Student: The target is a restriction endonuclease from Streptomyces, perhaps one domain of it, and the binder is an 89-residue minibinder.
Target sequence: MRTETPDIETMRDSVTRALVDMPALPAPDAEALDTLAATLRGHVVVLVPEVEALAAQRPEGDVPGRVALACVEEARRKLRVRDGHTVQARLTTVQKLGRVVKALCDHFETLTG
Starting binder: MSDEELAKIIKEPKSKKDLKKLRKIFEKLIKEYKKEGDFETAEVLEKYLKEVEKNGPLNPKKPKQQELLANVFVIAEGQGAENMSKYFQ

Here is the predicted structure of the unmutated complex.
């Protein structure tokens, strides 16, 4: 049986791998970077509709709701952009996706608190 | 320039010096986004610059200008200017 609530703790673990662990390695493995990027893209796919739904419940002109929607649009743009193949390009992609997932998690928690 | 200082001039550029700083920073980002094929993000930044250079600071009481301002803060945050959204008010 699956919960319908996003697993924010797991998603934040992935963010730490993207923003702290992988950049700290002198020679990160390309396959590990690809796996992490796919994981982060999956988190975006899960988080976007959740954050969007919460923002829609906010009053018109509500700043937290507006910023959350802007974050959703940024996340959608990042999903549409194709990255390069070098290890350096893969690490850059992982870091960009990590920042997006972190922001979506932050907005989800702000809008539910 | 600190992230807080950047957030302040994005929200309310008060001088031609502020506008020159914004132009310099955002033209670099626009060029990079276009190189990556992210024309949508580049367009958001171009729209922002055109508006503030012509008409001054965005009015967050106008819904479309609030939306544009929020998008610019999020874009800057995604480039590593952390916590920009908390300065949006």
């Amino acid at each position: 049986m699956r919960t319908e609530t996003p697993d924010i703790e797991t998603m934040r673990d992935s963010v730490t791998r993207a923003l702290v662990d992988m950049p700290a390695l002198p020679a990160p493995d390309a396959e590990a970077l690809d796996t992490l990027a796919a994981t982060l893209r999956g988190h975006v796919v899960v988080l976007v509709p959740e954050v969007e739904a919460l923002a829609a419940q906010r009053p018109e002109g509500d700043v937290p709701g507006r910023v959350a929607l802007a974050c959703v649009e940024e996340a959608r743009r990042k999903l549409r952009v194709r990255d390069g193949h070098t290890v350096q390009a893969r690490l850059t992609t992982v870091q960009k996706l990590g920042r997006v997932v972190k922001a979506l998690c932050d907005h989800f928690e702000t809008l539910t608190g | 320039m600190s992230d807080e200082e950047l957030a302040k001039i994005i929200k309310e550029p008060k001088s031609k010096k502020d506008l020159k700083k914004l132009r310099k920073i955002f033209e670099k980002l626009i060029k990079e986004y276009k190189k990556e094929g992210d024309f949508e993000t580049a367009e958001v930044l171009e729209k922002y610059l055109k508006e503030v250079e012509k008409n001054g600071p965005l009015n967050p009481k106008k819904p479309k200008q609030q939306e544009l301002l929020a998008n610019v803060f999020v874009i800057a945050e995604g480039q590593g200017a952390e916590n920009m959204s908390k300065y949006f008010q």
All structures and outcomes here are computed by a prediction model; no assay has measured any of this binding. The first variant is E67D. E67 sits on the binder's helix 4 and packs against the target's R66. What does trimming the side chain while keeping its charge do?

Tutor: The variant is superior by the score, so E67D is carried forward into the current lead. D67 now forms a salt bridge with the target's R66, while the binder's A70 loses its packing on that same arginine. A likely reason is that the shorter acid pairs its charge with R66 better than glutamate does here.

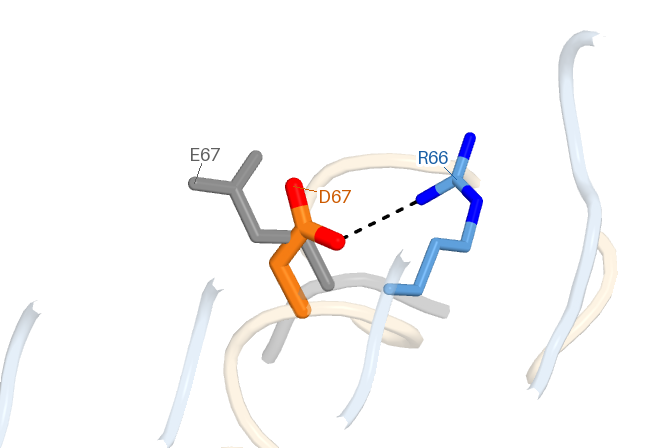
Close-up of E67D, with the old side chain in gray, the new one in orange and the target's R66 in blue. In every panel, a dashed line is a polar contact in that particular model; the text follows the consensus of the predictions, so the two can differ.

Student: Next come three replacements together: Y33A, E40Q and F88L. Y33, on helix 2, only grazes the target's K78. E40, on helix 3, packs on R77 and forms a salt bridge with R80. F88, on helix 5, packs on V63 and V67. Does the set matter?

Tutor: Hardly: predicted affinity is about unchanged, and the current lead stays as it is. A33 has no steady contact with the target. Q40 still packs on R77 and swaps the salt bridge for a hydrogen bond to R80. L88 keeps V67 but not V63, and the binder's Q89 picks up packing on P64. Glutamine's polar contact may partly stand in for the lost charge, but with three changes at once, their separate effects can't be told apart.

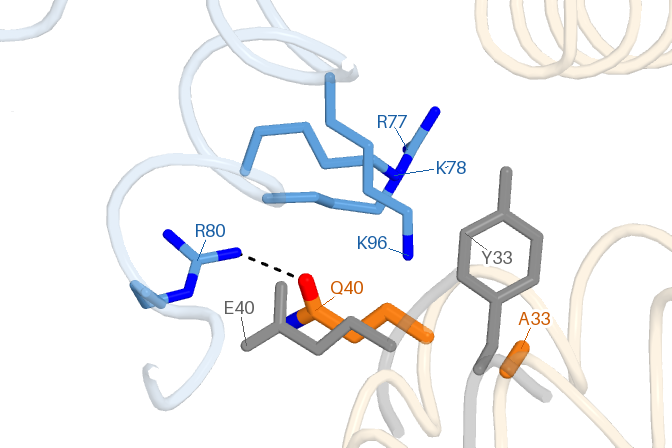
Close-up of E40Q and Y33A, with the target's R77, K78, R80 and K96.

Student: Now Y33H with E77R. Y33 is still the tyrosine grazing K78, and E77, on helix 4, lightly touches the target's R99. Two changes near a basic surface, one of them turning an acid into a base?

Tutor: The modelled interaction gets stronger, and both replacements join the current lead. H33 makes slight contact with K78 and K96, while R77 of the binder has no steady contact. Elsewhere, the binder's T41 gains a hydrogen bond to the target's E74 and M84 packs on V67, though D38 now lies near E74, which has the same charge. These contacts don't show which replacement deserves the credit.

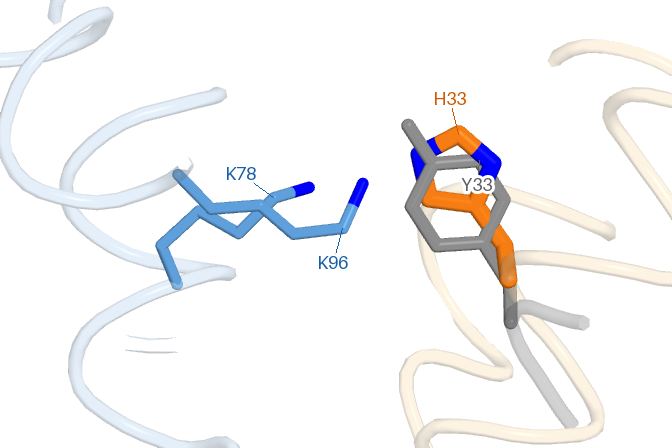
Close-up of Y33H, with the target's K78 and K96.

Student: T41F is a single replacement on helix 3. T41 is small and polar, with hydrogen bonds to the target's E74 and R77. Could an aromatic ring do more there?

Tutor: It is expected to hurt badly, and T41 stays. The model no longer places F41 against the target with any confidence. Phenylalanine's side chain is bulkier and can't form threonine's hydrogen bonds, which probably explains much of the loss.

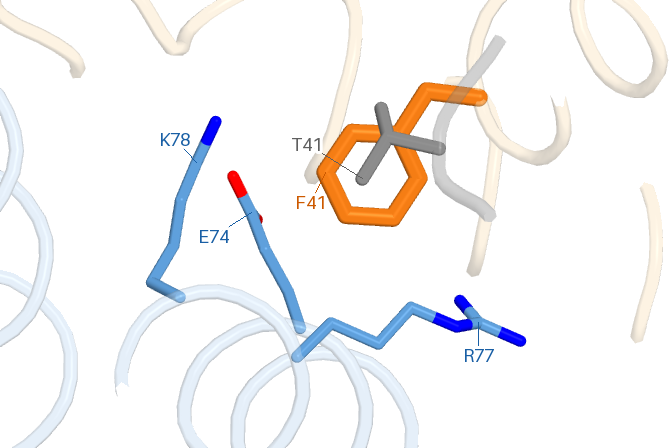
Close-up of T41F, with the target's E74, R77 and K78.

Student: The next variant enlarges two nonpolar side chains on helix 4, A70M and V74F. A70 packs on the target's V67, and V74 on A70 and E74. Does more surface mean more binding?

Tutor: Not here. Predicted binding is far weaker, and neither replacement is kept. Yet M70 reaches both R66 and V67, F74 packs on V67 and A70, and the binder's Q66 and N71 gain hydrogen bonds to R66 and R77. T41 trades its bond to E74 for one to K78, and N71 loses its packing on A70. The contacts don't account for so large a drop; crowding from the bigger side chains is only a guess.

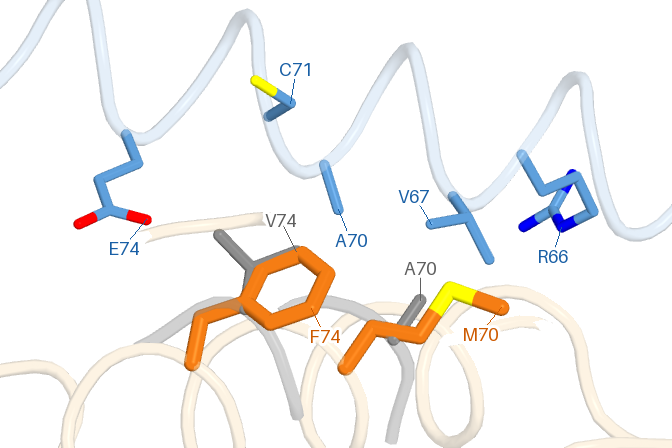
Close-up of V74F and A70M, with the target's R66, V67, A70, C71 and E74.

Student: E40N tests helix 3 alone. E40 packs on the target's R77 and has its salt bridge with R80. Asparagine is shorter and uncharged. Can it cope?

Tutor: This one is inferior by a wide margin, so E40 remains. N40 still packs on R77 but has lost R80, and T41 loses its hydrogen bond to E74. The probable cause is the missing polar link to R80, which the longer glutamine kept in the earlier triple variant.

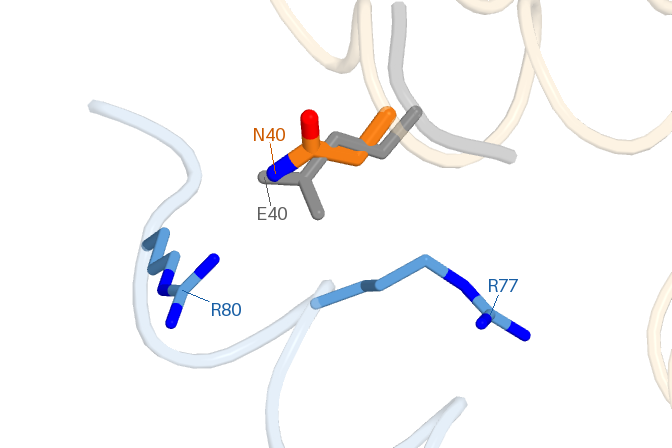
Close-up of E40N, with the target's R77 and R80.

Student: S85N is on helix 5, where S85 only brushes the target's V63. Does a larger polar side chain find anything new?

Tutor: Very little, and the score is essentially level, so the current lead is unchanged. N85 brushes V63 and P64. T41's hydrogen bond to E74 disappears as well, apparently without much cost. The position probably lies too near the margin of the contact for this change to count.

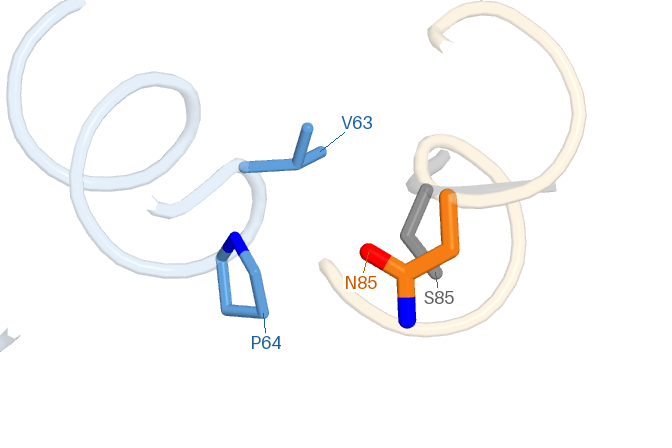
Close-up of S85N, with the target's V63 and P64.

Student: N71L replaces a polar residue on helix 4 with a greasy one. N71 packs on the target's A70 and hydrogen-bonds to E73. Which contact matters more?

Tutor: The replacement is expected to reduce affinity severely, and N71 is retained. L71 has no reliably predicted placement on the target. Leucine could in principle still pack on A70, but its side chain can't hydrogen-bond to E73, so the lost polar contact is the likelier problem.

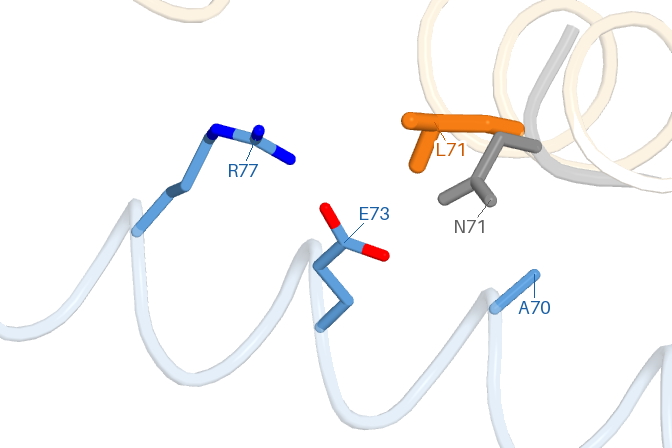
Close-up of N71L, with the target's A70, E73 and R77.

Student: Three replacements follow: V74A, I75M and F88L. V74 packs on the target's A70 and E74, I75 lightly touches E74 and R77, and F88 packs on V63. All three new side chains are nonpolar too. Is that enough?

Tutor: By the score, it isn't: the variant is much inferior, and none of the three is adopted. The model loses a confident placement for all of them. Shrinking valine to alanine may remove useful packing, but the blame can't be divided among three changes.

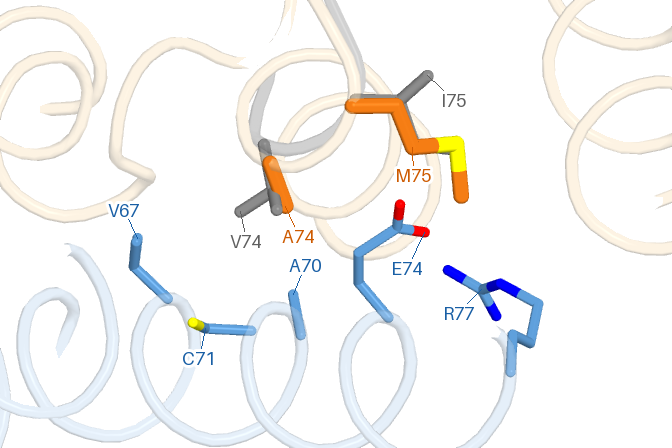
Close-up of V74A and I75M, with the target's V67, A70, C71, E74 and R77.

Student: E40A and A70S come as a pair. E40 has its contacts with R77 and R80, and A70 packs on V67. One side chain loses its charge; the other gains a hydroxyl. How does that go?

Tutor: The modelled interaction gets much weaker, and the pair is dropped. A40 packs on R77 but no longer reaches R80, and S70 only grazes V67 and the target's A70. T41's bond to E74 and M84's packing on V67 also go. Losing the R80 contact fits what E40N showed, though serine's share remains unknown.

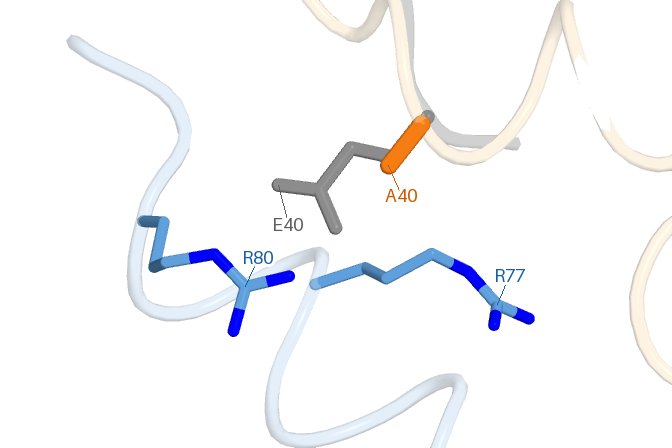
Close-up of E40A, with the target's R77 and R80.

Student: The same two positions change again, as E40L and A70K. The starting contacts are the same: E40 with R77 and R80, A70 with V67. Could a lysine on helix 4 compensate for a greasy residue at 40?

Tutor: It doesn't; predicted binding is far weaker, and E40 and A70 both stay. L40 packs on R77 without reaching R80. K70 packs on R66 and V67, but it brings a positive charge close to an arginine, and F88 loses V63. Both changes plausibly hurt, in proportions the pair can't reveal.

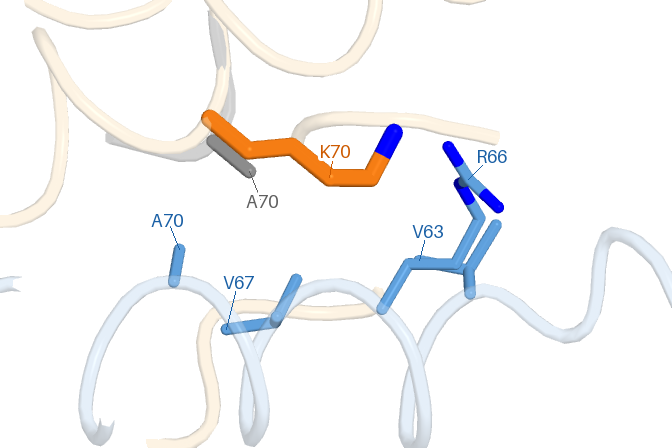
Close-up of A70K, with the target's V63, R66, V67 and A70.

Student: Q79K is a lone replacement near the end of helix 4. Q79 packs on the target's C71, E74 and A103 and hydrogen-bonds to E74. What does a positive charge do there?

Tutor: Overall, predicted affinity barely moves, and Q79 stays in the current lead. K79 gives up those contacts and packs on R99 instead, while the binder's Q66 gains packing on R66. Why the score holds steady isn't clear from the contacts, since lysine and R99 carry the same charge.

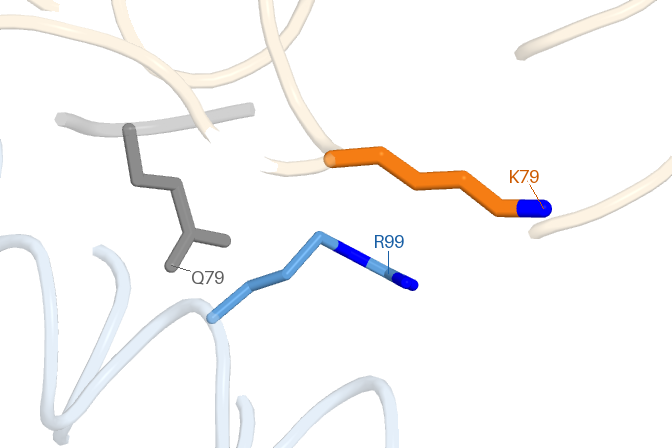
Close-up of Q79K, with the old binder laid onto the new pose and the target's R99 shown.

Student: H33L returns to helix 2. H33 touches the target's K78 and K96 only lightly. Is a nonpolar side chain any use beside two lysines?

Tutor: It is expected to help, and L33 enters the current lead. L33 itself only grazes K78. Around it, E36 now packs on T92 and the binder's R77 packs on and hydrogen-bonds to H107. D38 is no longer crowded by E74, though T41's bond to E74 and N71's packing on A70 are lost. The gain may come through these shifts, since leucine's own contact is so slight.

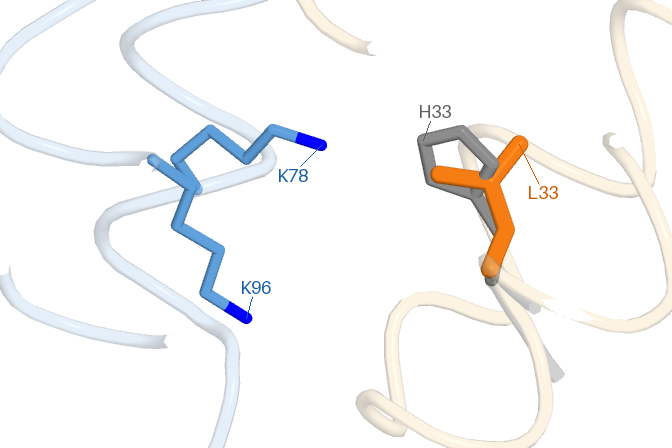
Close-up of H33L, with the target's K78 and K96.

Student: E36K reverses a charge on helix 2. In the current lead E36 packs on the target's T92, and in the starting design it formed a salt bridge with K96. What happens with lysine?

Tutor: The variant is expected to hurt greatly, so E36 stays. K36 has no dependable predicted position on the target. Like charges repel, and K78 and K96 are both nearby, which is the likely reason.

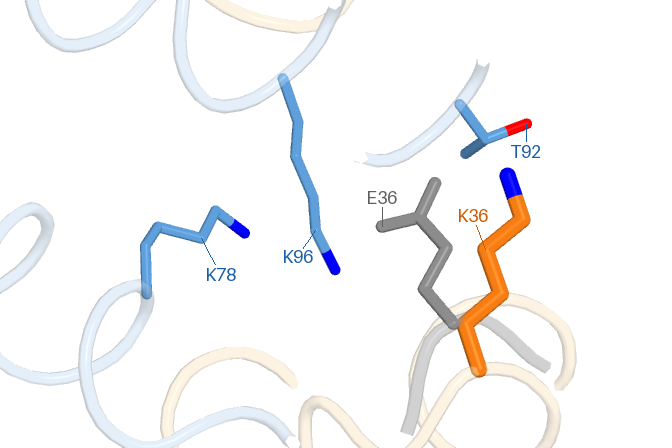
Close-up of E36K, with the variant laid onto the earlier design's pose and the target's K78, T92 and K96 shown.

Student: V74K changes V74 by itself. This valine on helix 4 packs on the target's A70, C71 and E74. Might lysine pair with E74?

Tutor: No such pairing is predicted. The variant is far inferior by the score, V74 is kept, and K74 isn't confidently placed. A long, charged side chain probably suits the small, largely nonpolar surface of A70 and C71 poorly.

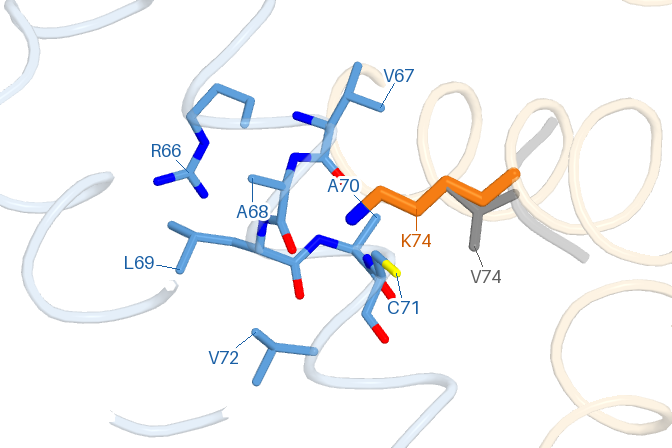
Close-up of V74K, with the variant laid onto the earlier design's pose and the target's R66, V67, A68, L69, A70, C71 and V72 shown.

Student: Last, three replacements on helix 4: A76L, R77E and Q79D. A76 has no steady contact, R77 packs on and hydrogen-bonds to the target's H107, and Q79 grazes K78. Do two new acids pay for losing H107?

Tutor: The set is expected to enhance affinity, and all three replacements are carried forward. D79 forms a salt bridge with K96, E77 only grazes R99, and L76 still has no steady contact. N71 regains its packing on A70, while E36 loses T92 and A70 loses V67. The new charge pairing at D79 is a plausible contributor, but the three effects aren't separated.

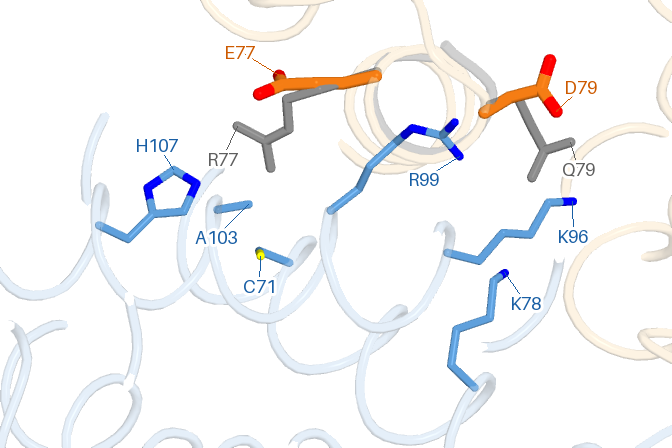
Close-up of R77E and Q79D, with the target's C71, K78, K96, R99, A103 and H107.

Student: So which design finishes best, and what does this target want from a binder?

Tutor: The last variant is the overall best, with far stronger predicted binding than the starting design.
Final binder: MSDEELAKIIKEPKSKKDLKKLRKIFEKLIKELKKEGDFETAEVLEKYLKEVEKNGPLNPKKPKQQDLLANVFVILEGDGAENMSKYFQ

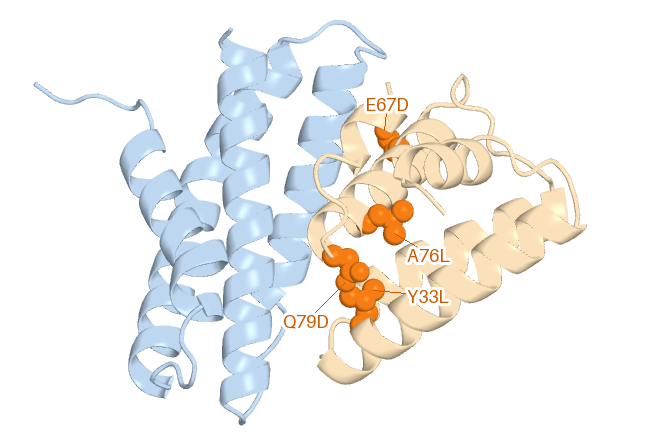
The whole final complex, with the target in pale blue, the binder in pale orange and the side chains that differ from the start as orange spheres.

Tutor: The predictions favor acids facing this target's basic patches. D67 pairs with R66, and aspartate beats glutamate there. E36 pairs with K96, and a lysine at 36 is strongly disfavored. E40 packs on R77 and bridges R80; every replacement that lost R80 scored far worse, while glutamine, which kept a polar link, held level in a mixed variant. D79 also pairs with K96, though its benefit is not isolated, and D38 pairs with K78 in the final model.

Between these charges, the helix 4 surface seems to want modest side chains. V74 covers A70, C71 and E74: lysine alone fails there, and alanine and phenylalanine fail in company. A70 is best left small on present evidence, though its replacements were never tried alone. N71 should keep its hydrogen bond to E73, and T41, which bonds to R77, should not become phenylalanine. F88 supplies nonpolar packing on V63 and V67; whether leucine can replace it is unsettled.

Leucine at 33 is favored despite its slight contact, 85 looks tolerant, and 77 gives no clear rule, since arginine and glutamate each arrived in an improved combination. The main things to avoid are positive charge near K78 and K96, loss of the R80 contact, and the assumption that a bigger side chain or more contacts must mean stronger predicted binding.